A tyrosine on one of the target's helices is the landmark of this site, which stretches from that helix across neighbouring loops to a strand. The target is a DUS-like FMN-binding domain-containing protein from Euteleostomi, possibly a single domain of it.

Target sequence: MIVNSVSLCYHNKLILAPMVRVGTLPMRLLALDYGADIVYCEELIDLKMLQCKRVVNEVLKTVDFVAPDDRVIFRTCEREQSRVVFQMGTSDAERALAVARLVENDVAGIDVNMGCPKEYSTKGGMGAALLSDPDKIEKILSTLVKGTRRPVTCKIRILPSLEDTLSLVKRIERTGIAAITVHGRKREERPQHPVSCEVIKAIAETLSIPVIAK

Our binder is a 63-residue miniprotein that meets the site with its second helix and two strands.

Starting sequence: PSDAEVAEEMREAIREFAKKHGIEISEELINFIAHVFILSGAEAFGWIIDAPDGISYEFRFHR

This is the structural model for those sequences.
């Protein structure tokens, strides 16, 4: 068993955060060259990933996940294998697990983005839309934790009430995820709104897993 | 704005972020982060860094 050959530890780490169009392989490798310890890919949507076939690219020395139209949706390589976290958008536990199984041998961890407020994500029931359905969140995360050998993490936004936020994160922790990223703005808040540091600190005091504040 | 101006803006933003969260960050790391951002050509960039309070914080910068 090679379960312990990959270490995903967030303590005292410099981490390239997941951002759309930033988390490409060239950027991740550049970040690693300059001292990043962990790198995230950009969020990739479960339905798109499930269209892909895993192809070894001997010319580039990469593993490519290629869509039917020959577009490379996700590309990775051995150099980052122990340090890359695959971030997915999903609204379904079985699809999430299928994606995780597709990539688990090529990445160090699996992250579920439940904080994206963008219309393309929320209209599909993903991202921040999941925050109104704690049972589905728990099902997705528990299915992933049980079904993949990789550490599972997630990203959420705070809810309107502190009580509901703390209840949600405790439920999430019980699924067995390895860390949680918390965006300190509510789903409906714009980037100009102040981040709620007090709520983030309350979450960190409540949980025993690492908390990443956004 | 020129690459030099954007890089300086980002370095200032990193210093403010570090001060806000009590993070000690070297000038070498600040320069590295700004350099990677410029080389990437990206419109935005994010880094997650541990703070003394035991929470990791995300620094985010937009051109």
């Amino acid at each position: 068993m090679i379960v312990n050959s990959v270490s995903l530890c967030y303590h005292n780490k410099l981490i390239l955060a997941p951002m759309v169009r930033v988390g490409t392989l060239p950027m991740r490798l550049l970040a690693l060259d300059y001292g990043a310890d962990i790198v995230y890919c950009e969020e990739l949507i479960d339905l798109k990933m499930l269209q892909c076939k895993r192809v070894v690219n001997e010319v580039l020395k990469t593993v490519d996940f290629v869509a039917p139209d020959d577009r490379v949706i996700f590309r990775t390589c051995e150099r980052e294998q122990s340090r890359v976290v695959f971030q997915m958008g999903t609204s379904d536990a079985e699809r999430a697990l299928a994606v995780a199984r597709l990539v688990e041998n090529d990445v160090a961890g699996i992250d579920v983005n439940m904080g994206c407020p963008k219309e393309y994500s929320t209209k599909g029931g993903m991202g921040a839309a999941l925050l109104s359905d704690p049972d589905k969140i728990e099902k997705i995360l528990s299915t992933l934790v049980k079904g993949t050998r990789r550490p599972v993490t997630c990203k959420i936004r705070i809810l309107p009430s502190l009580e509901d936020t703390l209840s949600l994160v405790k439920r999430i922790e019980r699924t067995g995820i390895a860390a949680i990223t918390v965006h300190g703005r509510k789903r409906e808040e714009r980037p100009q709104h102040p981040v709620s540091c007090e709520v983030i600190k309350a979450i960190a005091e409540t949980l025993s897993i690492p908390v990443i504040a956004k | 704005p020129s690459d030099a101006e954007v890089a300086e803006e980002m370095r200032e933003a990193i210093r403010e972020f570090a001060k806000k969260h009590g993070i000690e960050i070297s000038e070498e790391l600040i320069n590295f982060i700004a350099h990677v951002f410029i080389l990437s050509g990206a419109e935005a960039f994010g880094w997650i860094i541990d703070a003394p309070d035991g929470i990791s914080y995300e620094f985010r910068f937009h051109r």

All structures and effects here come from computation, not experiment. Each variant edits the binder and is compared with the working design, the best one so far.

## Variant 1: W47D

Binder W47, on the first strand, nestles among target L14, I15, L16, A31 and A36. What does W47D do to target engagement?

Prediction: Probably much weaker engagement.

The model no longer places the binder reliably. Aspartate likely leaves a hydrophobic hollow unfilled while bringing a charge into it.

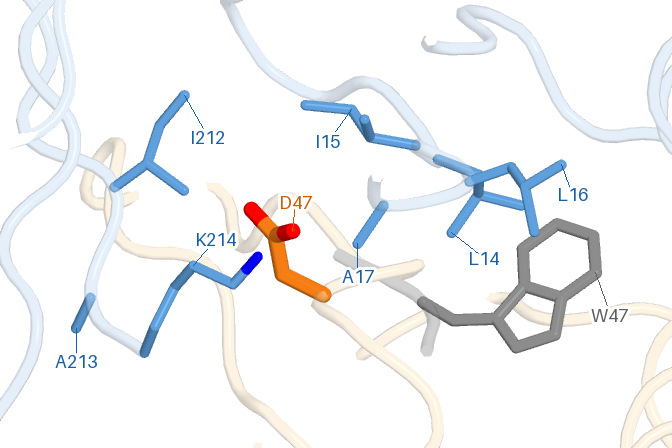
W47D, with the old side chain gray, the new one orange, and target residues including L14, I15 and L16 blue. Here and below, any dashes link polar atoms that lie close in one sampled model; the text follows the consensus of the predictions, so the two can differ.

## Variant 2: I49K+E58G+R60Q

On the binder's strands, I49 grazes target K13 and L14, E58 touches target A17 and K214 and pairs with the A213 backbone, and R60 meets target M19 near K214. True or false: I49K+E58G+R60Q binds less tightly than the working design.

Prediction: True, it binds less tightly.

No dependable complex emerges. Glycine may loosen the second strand, but we cannot separate the edits.

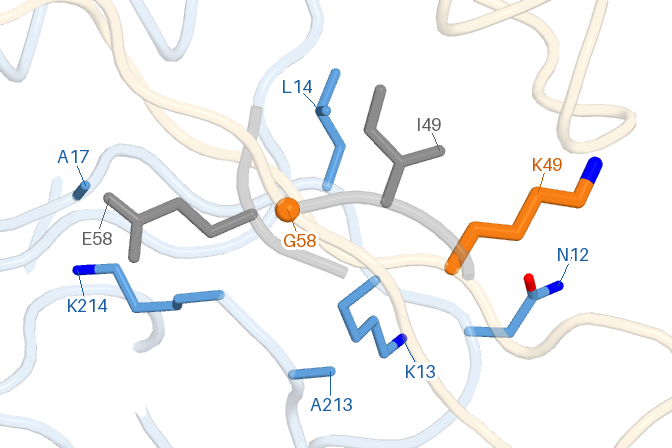
E58G and I49K, with target K13, L14, A17 and K214.

## Variant 3: S56Y

Binder S56, on the second strand, makes backbone hydrogen bonds with target V211 and A213 and touches I212. In what direction, if any, does S56Y move binding?

Prediction: No direction; it stays about level.

Tyrosine keeps those contacts, reaches target Y10, H11 and P210, and hydrogen-bonds to the H11 backbone, while binder F45 loses target M27. Extra contacts need not improve a design, and serine stays.

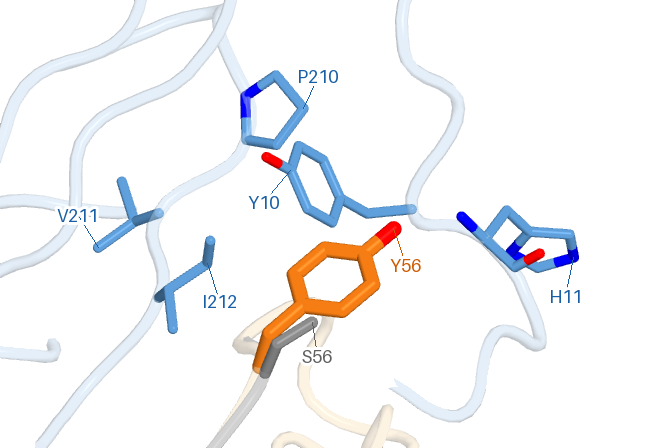
S56Y, with target Y10, H11, P210 and I212.

## Variant 4: I49Y+I55F+R60L

Binder I55, on the second strand, rests against the target helix bearing I200, K201 and A204. Binder I49 skims target K13 and L14, and binder R60 meets target M19. Is binding preserved in I49Y+I55F+R60L?

Prediction: No, it's greatly reduced.

The binder's placement becomes uncertain. The aromatic rings may be too bulky, though no single edit can be blamed.

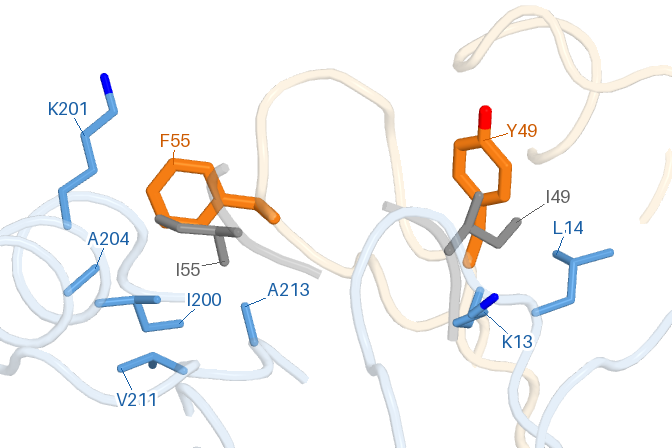
I55F and I49Y, with target K13, L14, I200 and A204.

## Variant 5: I49E

Now binder I49 changes alone, at its faint contact with target K13 and L14. Is I49E a help, a hindrance, or neither for binding?

Prediction: A hindrance.

There is no trustworthy arrangement to inspect, and so light a contact hardly explains the loss. Perhaps isoleucine, which favors strands, supports the binder's own shape.

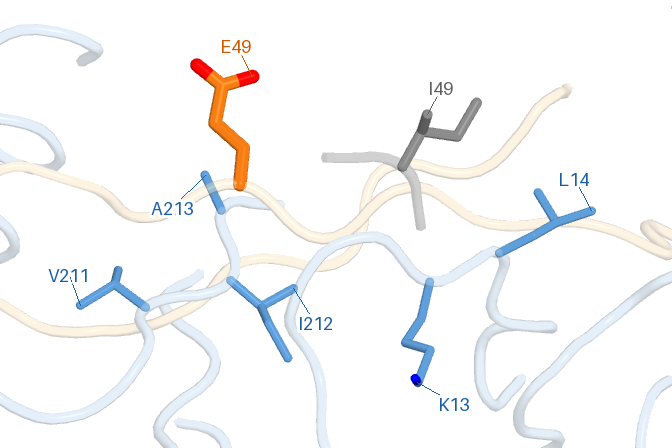
I49E laid onto the working design's pose, with target K13 and L14.

## Variant 6: L39W

Binder L39, on the second helix, leans on target L30. What consequence do you expect from L39W for engagement?

Prediction: Probably no real change.

Tryptophan touches the same leucine, so its larger surface apparently finds nothing more to use. We keep L39.

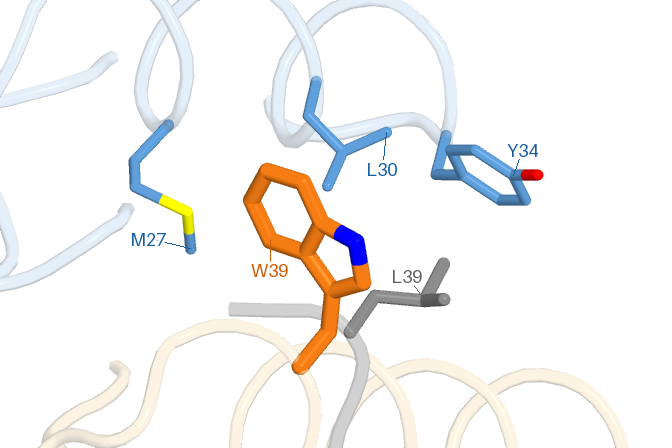
L39W, with target M27, L30 and Y34.

## Variant 7: H35V

On the same helix, binder H35 lies against our landmark, target Y34. True or false: H35V binds less tightly than the working design.

Prediction: True, far less tightly.

The model finds no convincing way to seat the binder. Valine is short and branches near the backbone, so it may both reach the tyrosine poorly and unsettle the helix.

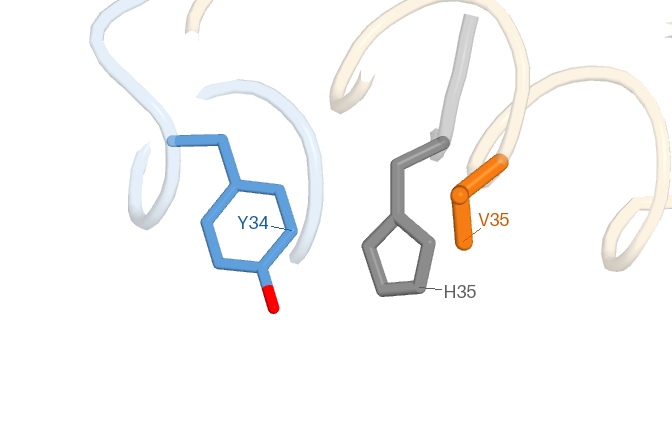
H35V, with target Y34.

## Variant 8: F32N

Binder F32, a helical turn earlier, also rests on target Y34. Which way, if any, does F32N move binding?

Prediction: Upward, by a large margin.

Asparagine still touches Y34 and adds a hydrogen bond to its backbone. A small amide plausibly suits this spot because it can satisfy a polar backbone group, as a phenyl ring cannot. F32N joins the working design.

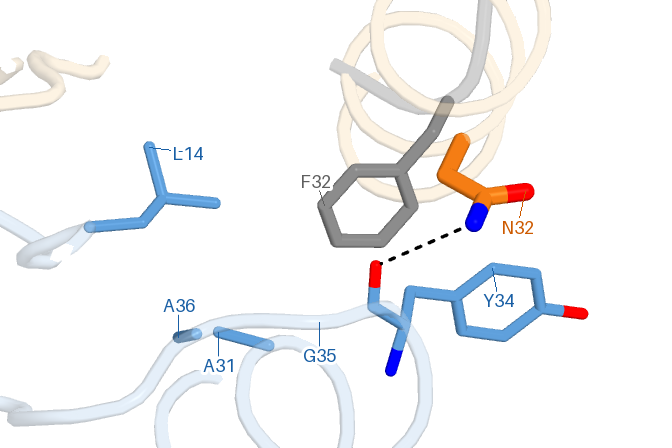
F32N, with target A31, Y34 and G35.

## Variant 9: S40M

Binder S40, on the second helix, sits against target M27. Is binding preserved in S40M?

Prediction: No, it's sharply reduced.

Methionine still meets M27, but binder N32 loses its hydrogen bond to target Y34, and binder F45 loses target M27. The longer side chain probably crowds the interface and shifts the helix.

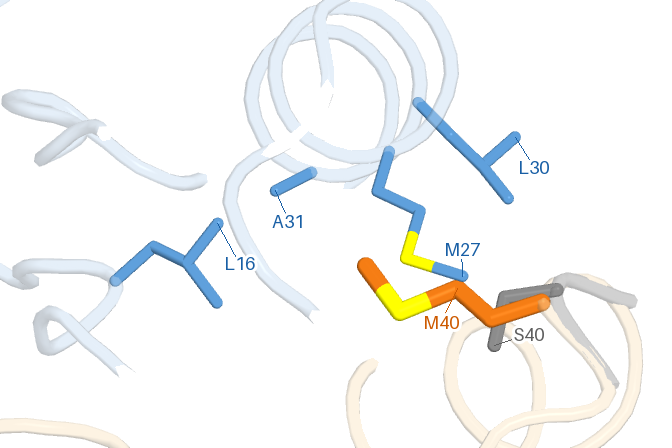
S40M, with target L16, M27 and L30.

## Variant 10: W47E

In the working design, binder W47 contacts target L14, L16, A31 and A36. Your verdict on W47E for binding: help, hindrance, or neither?

Prediction: A severe hindrance.

As with aspartate, no reliable complex appears. Glutamate is longer, but an acid seems a poor substitute for a broad ring among nonpolar neighbours.

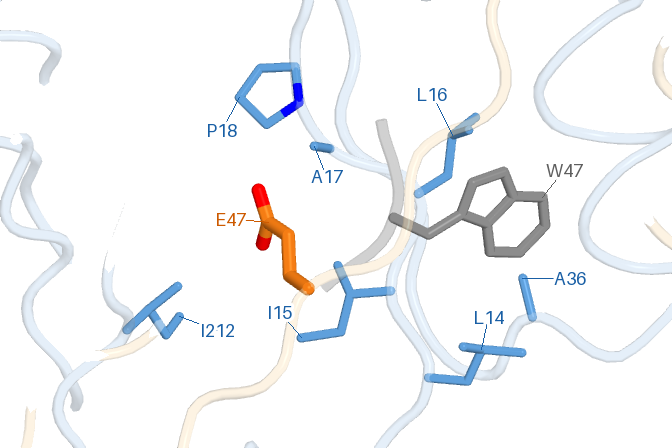
W47E laid onto the working design's pose, with target L14, L16 and A36.

## Variant 11: D50P

Binder D50, on the first strand, touches target N12 and hydrogen-bonds to its backbone. What does D50P do to engagement?

Prediction: Probably much stronger engagement.

Proline gives up the hydrogen bond and lies against target N12 and K13. Although proline often disrupts strands, here its ring may fix the backbone in a useful shape. We carry D50P forward alongside F32N.

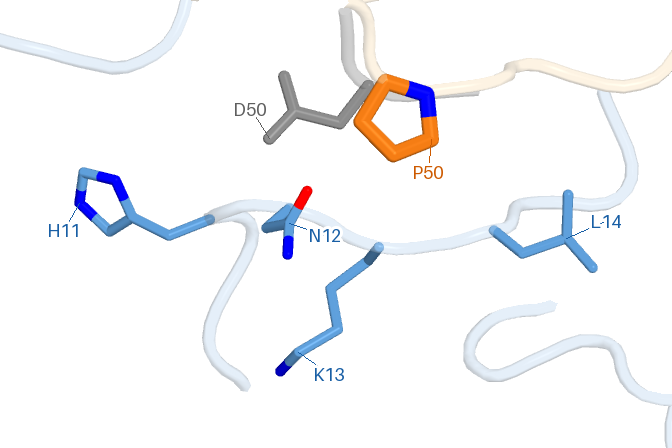
D50P, with target N12 and K13.

## Variant 12: F45L+I48M+P50K

Along the binder's first strand, F45 touches target M27, I48 contacts target I15, A17 and I212, and P50 meets target N12 and K13. True or false: F45L+I48M+P50K binds less tightly than the working design.

Prediction: True, much less tightly.

Leucine keeps target M27, methionine adds target Y40, and lysine hydrogen-bonds to target H11 but loses K13. Binder E58 also leaves target A17. Losing proline's rigidity may contribute, but the edits are entangled.

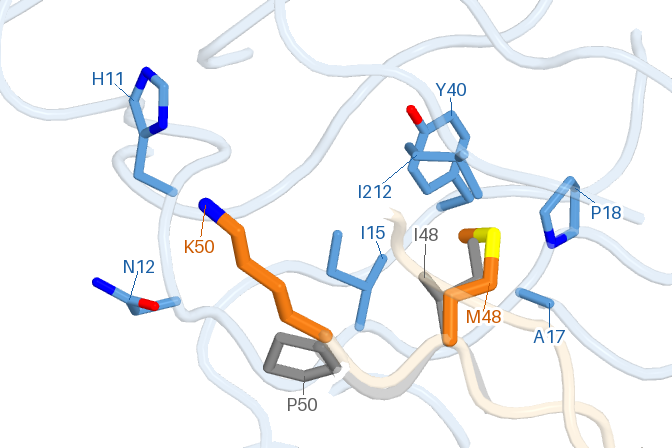
I48M and P50K, with target H11, N12, I15 and Y40.

## Variant 13: R60E

Binder R60, on the second strand, holds its positive charge near that of target K214. In what direction, if any, does R60E move binding?

Prediction: No direction; it essentially stays put.

Glutamate forms a salt bridge with target K214 and touches M19. The cost of taking charged groups from water may cancel the attraction. Arginine remains.

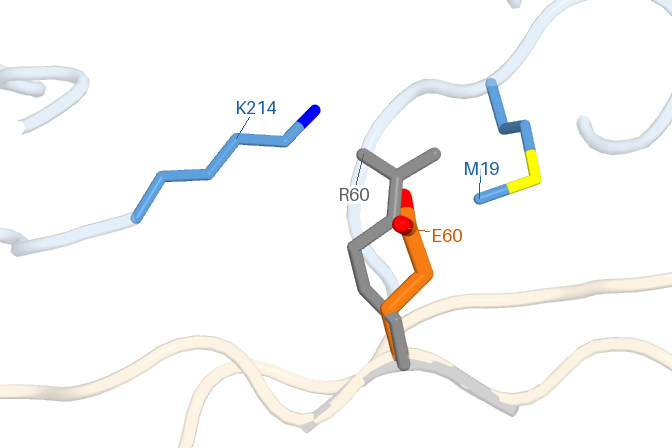
R60E, with target M19 and K214.

## Variant 14: N32D+V36I+I48E

On the binder's helix, N32 hydrogen-bonds to target Y34, and V36 contacts target L30, A31 and Y34. Binder I48 lies among target I15, A17 and I212. Does binding survive N32D+V36I+I48E intact?

Prediction: No, it's greatly reduced.

Aspartate loses the hydrogen bond, and isoleucine trades target A31 for M27. Glutamate keeps the old neighbours and the backbone bond to target I15, but puts a charge in nonpolar surroundings. Any of these could contribute.

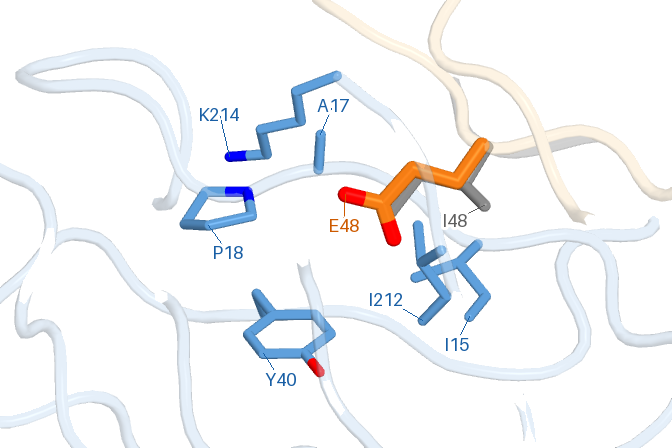
I48E, with target I15, A17 and I212.

## Variant 15: P50T

Return to binder P50, against target N12 and K13. Would you call P50T a help, a hindrance, or neither for binding?

Prediction: A hindrance.

Threonine retains only N12. Aspartate and lysine also miss K13, which suggests that proline's ring supplies a fit the others lack.

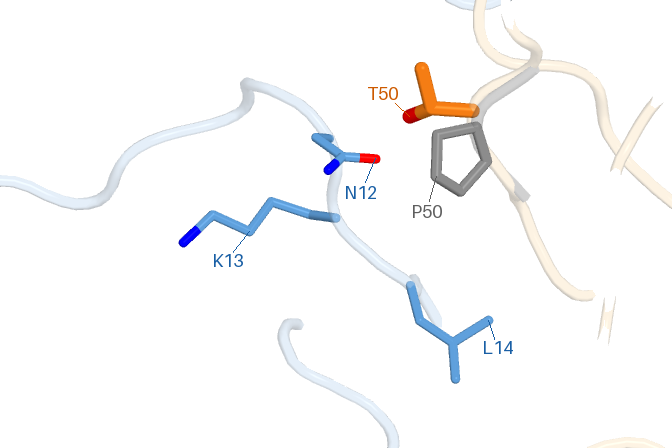
P50T, with target N12, K13 and L14.

## Variant 16: D53A+I55V+R60H

Binder D53, in a loop, brushes target K201. Binder I55 contacts target I200, K201 and A204, and binder R60 lies near target K214. What does D53A+I55V+R60H mean for engagement?

Prediction: Probably little or no change.

Alanine has no lasting contact and valine only grazes target A204 and V211. Histidine, however, meets target M19, and binder G54 gains a backbone hydrogen bond with target V211. Gains may offset losses, and the working design stands.

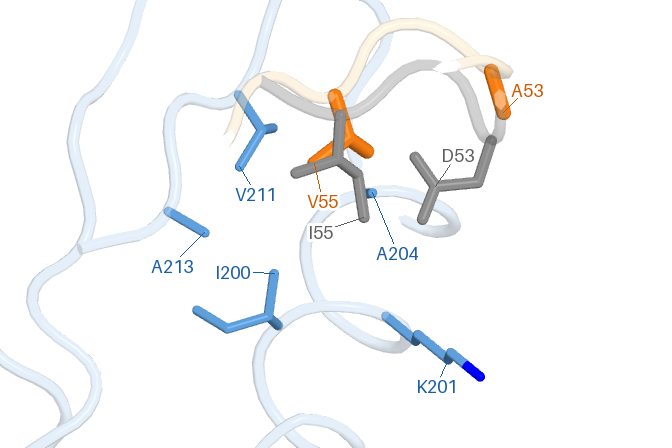
I55V and D53A, with target I200, K201, A204 and V211.

## Variant 17: H35K+A44R+F45V

Binder H35 rests on target Y34, while on the binder's first strand A44 scarcely reaches target M19 and V22, and F45 touches target M27. True or false: H35K+A44R+F45V binds less tightly than the working design.

Prediction: False; it binds more tightly.

Lysine and valine keep their predecessors' partners. Arginine lies along target M19 and V22 and hydrogen-bonds to the V20 backbone, despite the positive target R21 nearby. Binder V36 gains target M27, and binder I49 loses target L14. Arginine's reach is a plausible explanation, but it is never tested alone. All three edits are kept.

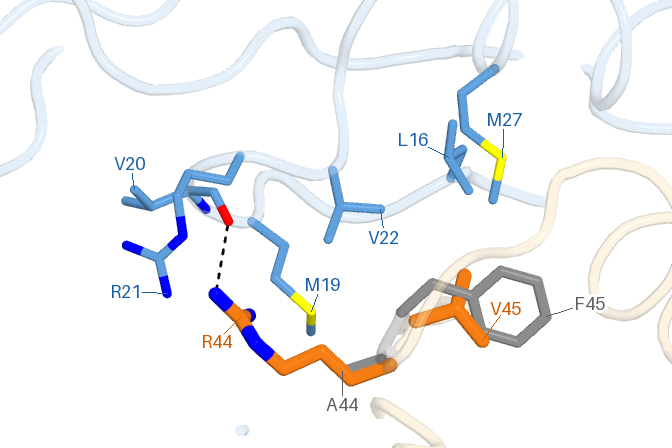
A44R and F45V, with target M19, V20, R21, V22 and M27.

## Variant 18: R44K+I55V+R60K

Binder R44 now engages target M19, V20 and V22. Binder I55 meets the target helix around K201, and binder R60 sits near target K214. Which way, if any, does R44K+I55V+R60K move binding?

Prediction: Neither way; it stays about the same.

Binder K44 keeps target M19 and V22 without the V20 hydrogen bond, valine touches only target I200, and binder K60 meets target M19. That bond may be dispensable, unless the other edits compensate. These edits are not adopted.

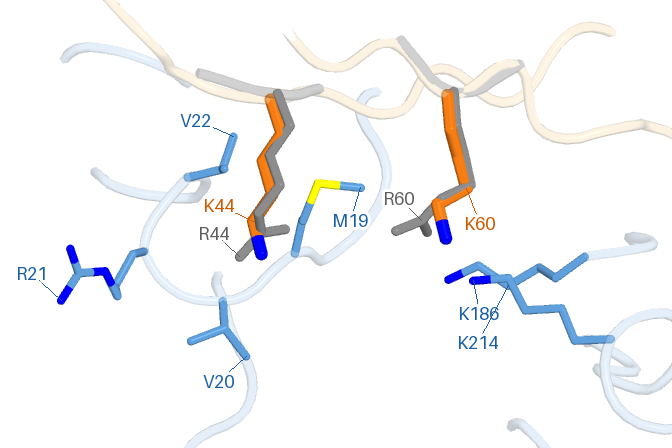
R44K and R60K, with target M19, V20, V22 and K214.

## What does this target want?

The best design overall is F32N+H35K+A44R+F45V+D50P, predicted to bind far better than the start, with a confidently modelled interface.

Final sequence: PSDAEVAEEMREAIREFAKKHGIEISEELINNIAKVFILSGAERVGWIIPAPDGISYEFRFHR

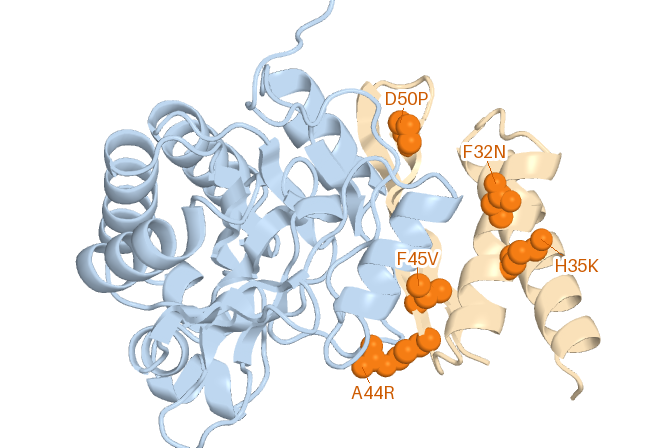
The final complex, with the target pale blue, the binder pale orange, and side chains that differ from the start as orange spheres.

The predictions favor a binder whose strands pair with the target's backbone: binder G46 and I48 with target A17 and I15, and binder S56 and E58 along target V211 and A213. On that frame they favor a large hydrophobic ring at binder position 47, proline at 50, and probably isoleucine at 48 and 49. A long side chain at 44, reaching target M19 and V22, appears suitable, though the evidence comes from combined edits.

On the binder's helix, they favor a small residue at 40 and, facing target Y34, asparagine at 32 and histidine or lysine at 35. Asparagine's hydrogen bond is absent from the final model, so it may not be the whole reason for that preference.

The predictions argue against acids at binder positions 47 and 49, and possibly 48, against valine at 35, and against methionine at 40. Larger rings at 39 or 56 and a salt bridge from 60 are tolerated but bring no expected gain in binding.